Minibinder substitutions against a Myxococcales zinc ribbon domain-containing protein

The target, a zinc ribbon domain-containing protein from Myxococcales (possibly one domain of it): MLIACPECAHEVSDRAKSCPKCGFPIAEHVAEQLAAQRAEVERTSRERTGTETDCTPCKGRGFVMLKWQDDRGEERQGFTWCERCDETGRVPVVRSTEGYWAVDLAHIDAFIAGEIGPDSPHVESLGREPPPPPSYPPPKGKADAAGSAHADREANGPADDSGPTGS

The starting design, a 76-residue helical minibinder: PSREERRTLRAAADSLMDHQRAFRKGEMELPRLRRRVERMLEFFREEYREASPELRERWRRLVEEAEELLRAVEAA

Structure prediction before any mutation:
Amino acid sequence: MLIACPECAHEVSDRAKSCPKCGFPIAEHVAEQLAAQRAEVERTSRERTGTETDCTPCKGRGFVMLKWQDDRGEERQGFTWCERCDETGRVPVVRSTEGYWAVDLAHIDAFIAGEIGPDSPHVESLGREPPPPPSYPPPKGKADAAGSAHADREANGPADDSGPTGS
Amino acid sequence: PSREERRTLRAAADSLMDHQRAFRKGEMELPRLRRRVERMLEFFREEYREASPELRERWRRLVEEAEELLRAVEAA
Repeated sequence: MLIACPECAHEVSDRAKSCPKCGFPIAEHVAEQLAAQRAEVERTSRERTGTETDCTPCKGRGFVMLKWQDDRGEERQGFTWCERCDETGRVPVVRSTEGYWAVDLAHIDAFIAGEIGPDSPHVESLGREPPPPPSYPPPKGKADAAGSAHADREANGPADDSGPTGS
Repeated sequence: PSREERRTLRAAADSLMDHQRAFRKGEMELPRLRRRVERMLEFFREEYREASPELRERWRRLVEEAEELLRAVEAA
């Protein structure tokens, strides 16, 4: 099939390695267009599965045990509550033509809308097979507006997030 | 018992005490507090099952205290 060279408009085969008139890399351009089309299909195919899986940073627990050294060099340890899953240990699962994704709750709408992609730090590839269900039962207390992050970071005493000042 | 287990126990006890204080002072939203106490309780129970003989009773007490806090939070 003939296409117009993007550089000089000369008609060339879409199977040509380069434009015979100007040397433009036709094969690379066509491959890039095909990759862009595949990415567009993936982006528009994203849909919620209605399921969840373990939040990776906290291994499904909702918290991490962090170690640090205090001012005297003594090793300390404390609970750090996981913000990625809003302390639930669970993240929603989205599927697309390219497989399954774990997406932070606060960013799932942006991922579905195509505003962020697989290279986002809020999106994790789970492969092509459905991920396992969460390892721990859901917390019994309903997340009220807790899916919102607006108050919880500041209203909770600092000791629960366990920093050097948490003692 | 290892240094690691003793440090984990101290961290657990400190976390529970902080949440007991947050409950008494009303400094944390009850749904978040309940969620955190439930997760801590699950962790304390796992540690109790695998606890060294020397620390086993201390882990048991933490489980009981976390259960008491959870009941208090649920009653509020």

The site centered on target strands carrying F63, M65, K67, E75, Q77, F79 and W81, flanked by loops around R61, E87 and P137. Binder helix 1 lay along the strands, while helix 2 met the aromatic residues and the loops. Nothing was measured: all structures and outcomes here were computed. Each variant was built on the best design so far, called the reference, and compared with it.

1. Against the starting design, R36K/E38Q was predicted to give a far poorer binder. On helix 2, R36 had rested against target W81 and formed a salt bridge with E87, while E38 had touched target P139 and hydrogen bonded to the K140 backbone. The variant could not be placed reliably. Lysine keeps the charge but lacks arginine's flat guanidinium group, which may have mattered, though E38Q could also have contributed.

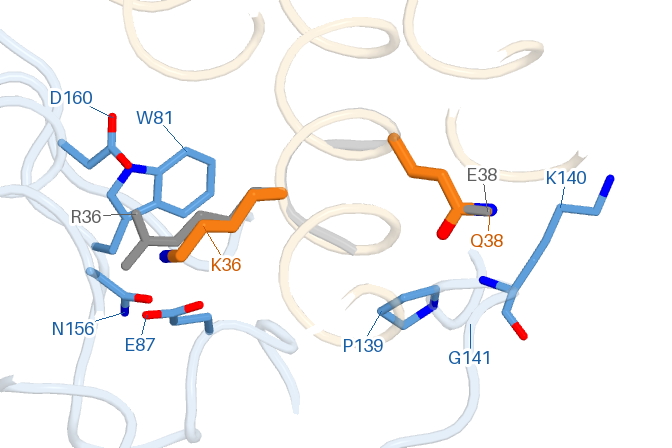
R36K/E38Q laid onto the earlier pose near target W81, E87 and K140, with old side chains gray, new ones orange and target residues blue. Only one of the repeated predictions is pictured each time, with dashes for its possible hydrogen bonds; a bond that most other predictions lack is treated as absent in the text.

2. The H19Y/R36L variant was judged much less able to bind in the model, and its position on the target was uncertain. Both H19, on helix 1, and R36 had contacted target W81. Leucine cannot pair with target E87 and tyrosine needs more room than histidine, so either could have been responsible.

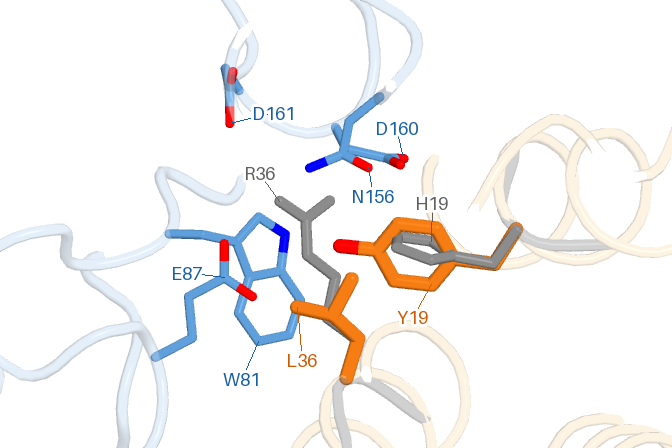
H19Y/R36L laid onto the earlier pose near target W81 and E87.

3. R36Y/E38Y was expected to weaken the complex severely. No dependable binding mode emerged. Two aromatic rings apparently could not stand in for the charged side chains that had reached target E87 and the K140 backbone.

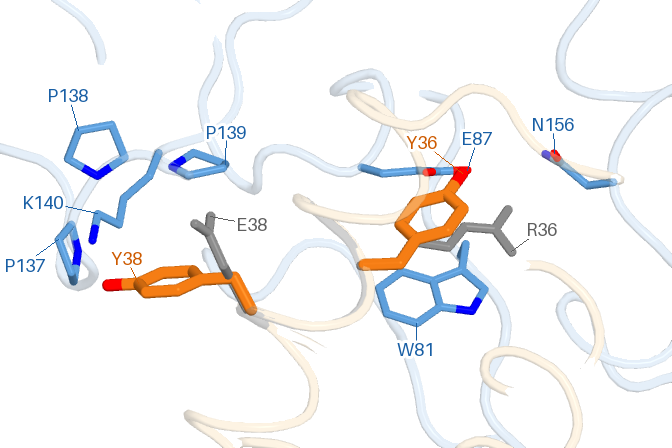
R36Y/E38Y laid onto the earlier pose near target W81, E87, P139 and K140.

4. For D14G/E29P, the predicted strength of binding shrank. Neither position, in helix 1 and a loop respectively, touched the target consistently before or after. Yet the binder shifted and its R32 lost a salt bridge to target E87. Glycine destabilizes helices and proline restricts the backbone, so an indirect effect was plausible.

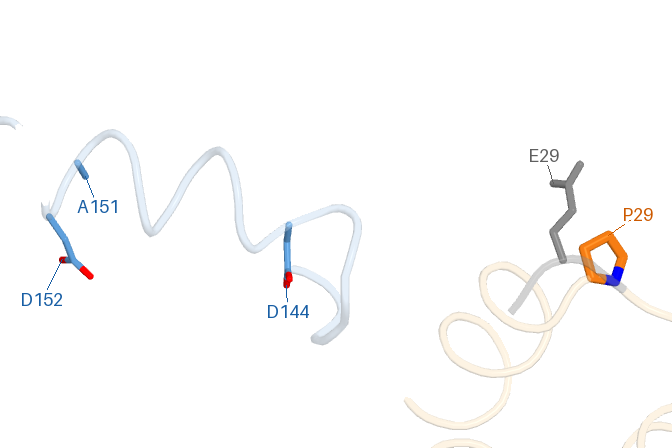
E29P with target D144, A151 and D152.

5. R36P/E46V produced much looser predicted binding than the reference, with no trustworthy placement. It removed two helix 2 charges that had formed salt bridges, R36 with target E87 and E46 with target R61. Proline may also have distorted the helix.

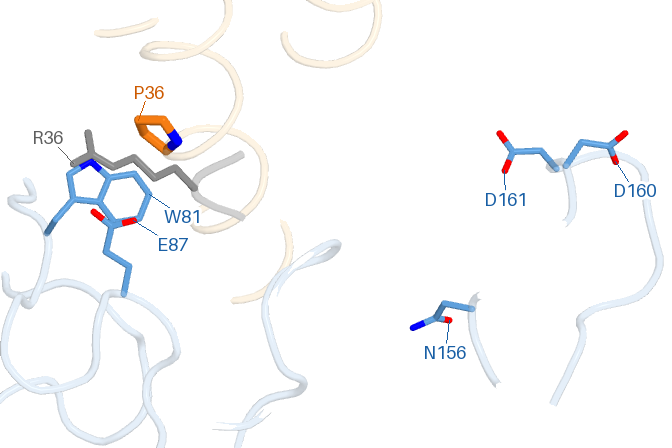
R36P near target W81 and E87.

6. With R36H/E38D, modelled binding suffered badly, and the arrangement of the complex was again unclear. Histidine is shorter than arginine and mostly neutral, and aspartate is shorter than glutamate, so the contacts with target E87 and K140 may have been out of reach. Every R36 replacement so far had fared badly, though none was made alone.

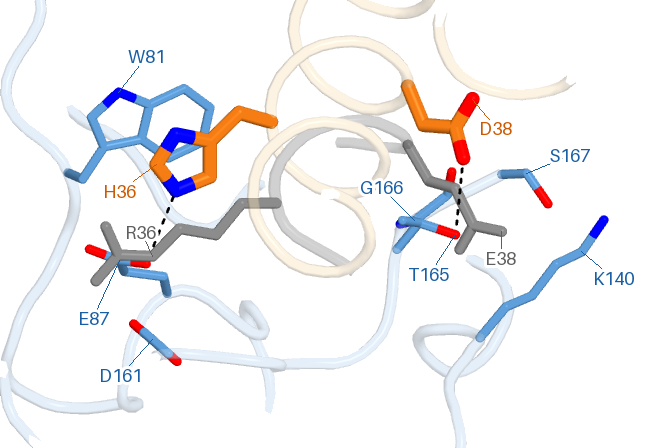
R36H/E38D near target W81, E87 and K140.

7. Against the reference, R7L was predicted to give a better binder. On helix 1, R7 had lain against target E75 and Q77 and formed a salt bridge with E75. Leucine kept both contacts without the charge, suggesting that covering these side chains with a compact, helix-friendly group was enough. This became the reference.

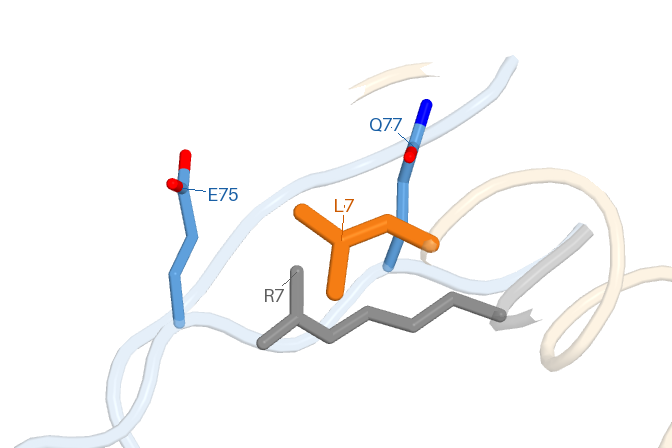
R7L with target E75 and Q77.

8. The R3T/S15E variant was judged better able to bind in the model. R3 had been paired with target E75 in the reference, whereas T3 made no lasting contact. E15 kept serine's contact with target F79 and added a hydrogen bond to W81, whose indole NH suits a carboxylate. Binder A11 and F43 also gained contact with target M65. The new hydrogen bond was a plausible cause, although S15E was not tested alone. Both substitutions were carried forward.

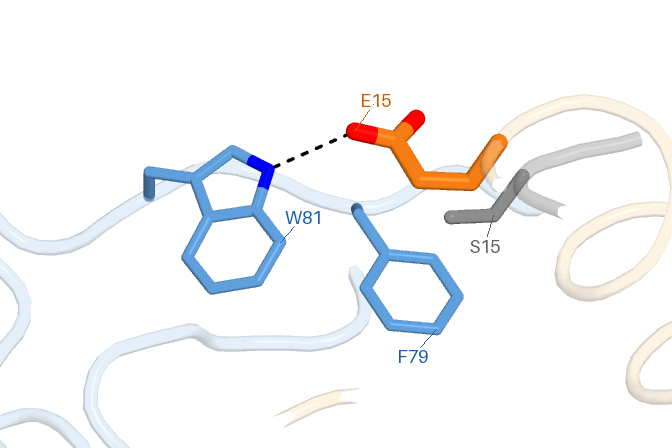
S15E with target F79 and W81.

9. P31G/V63L was expected to leave the complex about as strong as before. The binder moved, but neither position, on helices 2 and 3 respectively, engaged the target steadily with either side chain. The reference was kept.

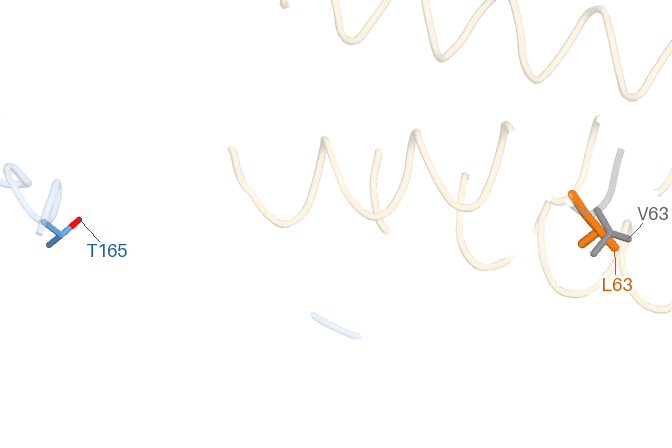
V63L with target T165.

10. For E42D/E46F, the predicted strength of binding grew. On helix 2, E42 had only grazed target Y136 and P137, while the shorter D42 settled against P137. F46 gave up the salt bridge to target R61 and just brushed Y136. As the binder shifted, its R39 gained packing against target T88 but lost a hydrogen bond to that backbone. Binder R35 lost target P139, and E38 lost its hydrogen bond to K140. These mixed changes did not clearly explain the gain, but the pair joined the reference.

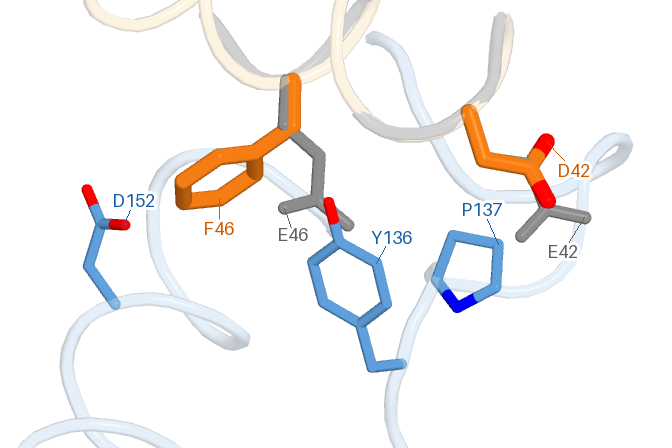
E42D/E46F near target Y136 and P137, with the old binder laid onto the new pose.

11. R39E produced far looser predicted binding, and the binder had no well-defined place on the target. R39, on helix 2, had lain against target W81 and T88. Glutamate shortened that side chain and reversed its charge near target E87, so lost packing and repulsion were both likely. Here a single substitution accounted for the loss.

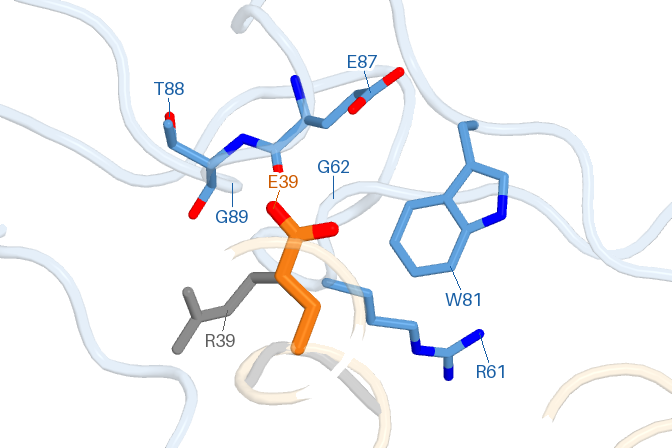
R39E laid onto the earlier pose near target W81, E87 and T88.

12. With A11L/R32K, modelled binding suffered. A11, on helix 1, had nestled against target M65, Q77 and F79, while leucine lost F79. On helix 2, K32 only skimmed target E87, where arginine had formed a salt bridge. The binder shifted and picked up contacts with target M65, A143 and R153, but its E4 and T8 lost their hydrogen bonds to Q77, and L7 left E75. Crowding at position 11 and the lost salt bridge could each have contributed.

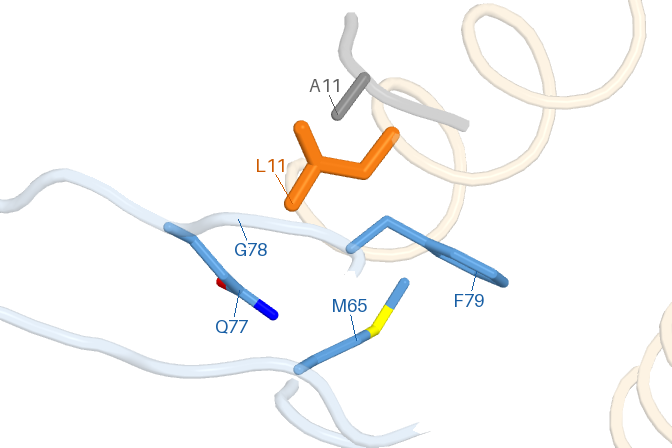
A11L with target M65, Q77 and F79.

13. Against the reference, R10K/R45W was predicted to give an essentially unchanged binder. R10, on helix 1, had sat near the like-charged target R76, while K10 had no regular partner. On helix 2, W45 reached target S167 in a shifted pose, where arginine had made no steady contact. Neither apparent advantage translated into a gain, and the pair was not kept.

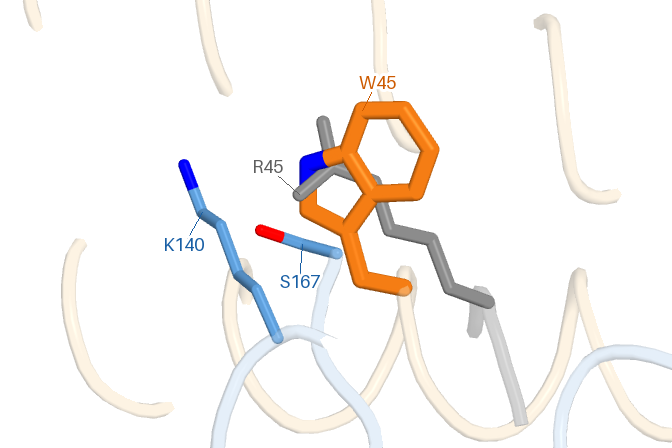
R45W with target K140 and S167.

14. The E50D variant was judged about as able to bind as the reference in the model. E50, on helix 2, had been close to the like-charged target D152. After a shift, D50 made only glancing contact with target K140 and P164. That repulsion seemed to cost little, and E50 stayed.

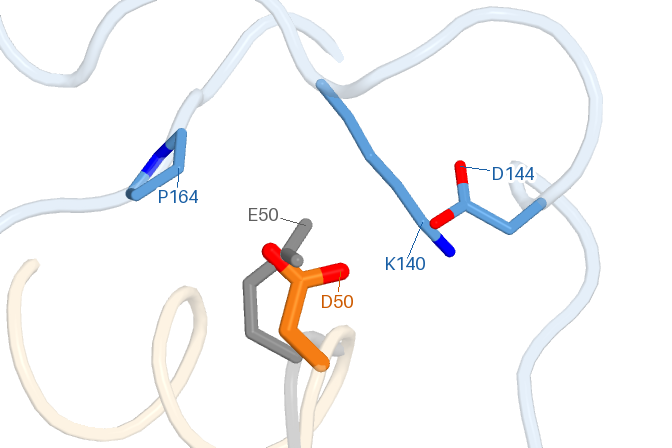
E50D near target K140 and P164, with the old binder laid onto the new pose.

15. R49K/E50Q was expected to leave the strength of the complex much the same. Binder position 49 traded a faint contact with target P138 for one with K140, and Q50 shed the charge near target D152 and brushed A143. The binder moved, bringing its E4 against target H150. This end of helix 2 appeared peripheral, and the reference stood.

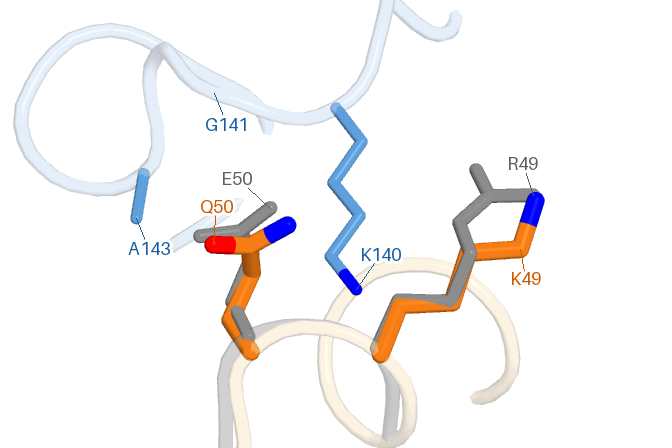
R49K/E50Q near target K140 and A143, with the old binder laid onto the new pose.

16. For A11R, the predicted strength of binding shrank. Arginine kept target M65 and Q77, reached G78 and hydrogen bonded to the Q77 backbone, but lost F79. The binder shifted, its L7 came off target E75 and Q77, and its E4 lost the hydrogen bond to Q77. As with leucine, a larger residue here seemed to displace helix 1.

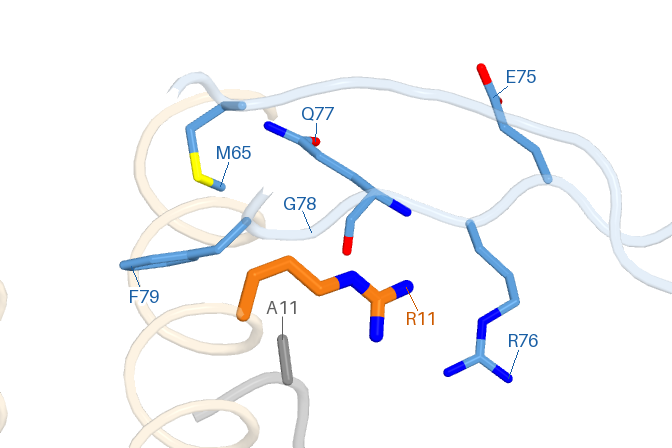
A11R with target M65, Q77, G78 and F79.

17. A11R/E15I produced far looser predicted binding than the reference, and no credible placement was found. The drop exceeded that of A11R alone, pointing to an added cost from E15I in this background. Isoleucine cannot accept the hydrogen bond from target W81, and its branched shape may have fitted poorly beside F79.

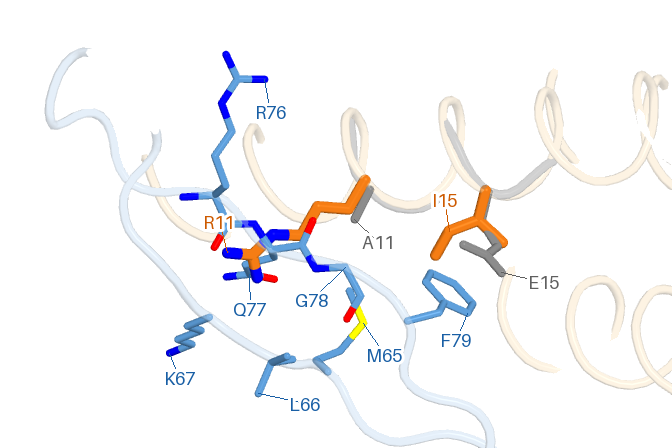
A11R/E15I laid onto the earlier pose near target M65, Q77 and F79.

18. With A12I, modelled binding suffered. On helix 1, isoleucine pressed against target F79, which alanine had only grazed. However, the binder shifted, its A11 and F43 both lost F79, and its E4 lost the hydrogen bond to Q77. Binder T8 gained target M65, but the added bulk apparently disrupted more than it supplied.

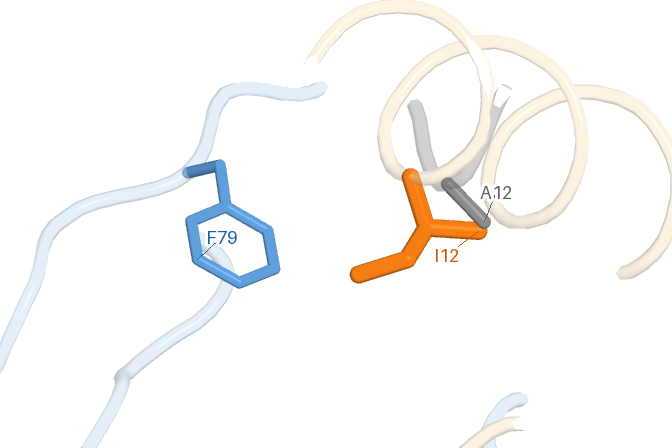
A12I near target F79, with the old binder laid onto the new pose.

The best design was variant 10, carrying R3T/R7L/S15E/E42D/E46F. It was predicted to bind far better than the start, with a confidently modelled interface.

Its sequence: PSTEERLTLRAAADELMDHQRAFRKGEMELPRLRRRVERMLDFFRFEYREASPELRERWRRLVEEAEELLRAVEAA

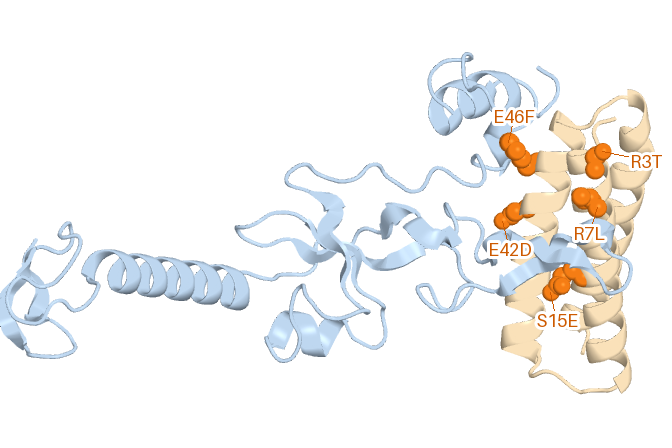
The final complex, with the target pale blue, the binder pale orange and side chains that differ from the start as orange spheres.

Overall, the predictions favored a close fit over the target's aromatic strand residues, with binder H19, R36, R39 and M40 around W81 and binder F43 against F63 and F79. They favored arginines facing the target's E87/T88 loop. The evidence was clearest for R39, since R32 and R36 were only ever changed alongside other residues.

On helix 1, the model preferred leucine at 7 over target E75 and Q77, and small alanines at 11 and 12. The best design also had glutamate at 15 accepting a hydrogen bond from target W81, and E4 and T8 bonding to target Q77. On helix 2, D42 and F46 were favored as a pair near target P137 and Y136, while the changes tried at 45, 49 and 50 made little difference.

The predictions argued against an acid at 39, replacing R36, adding bulk at 11 or 12, and combining glycine at 14 with proline at 29. A new contact tended not to pay when it pushed the binder off the contacts it already had with the target's strands.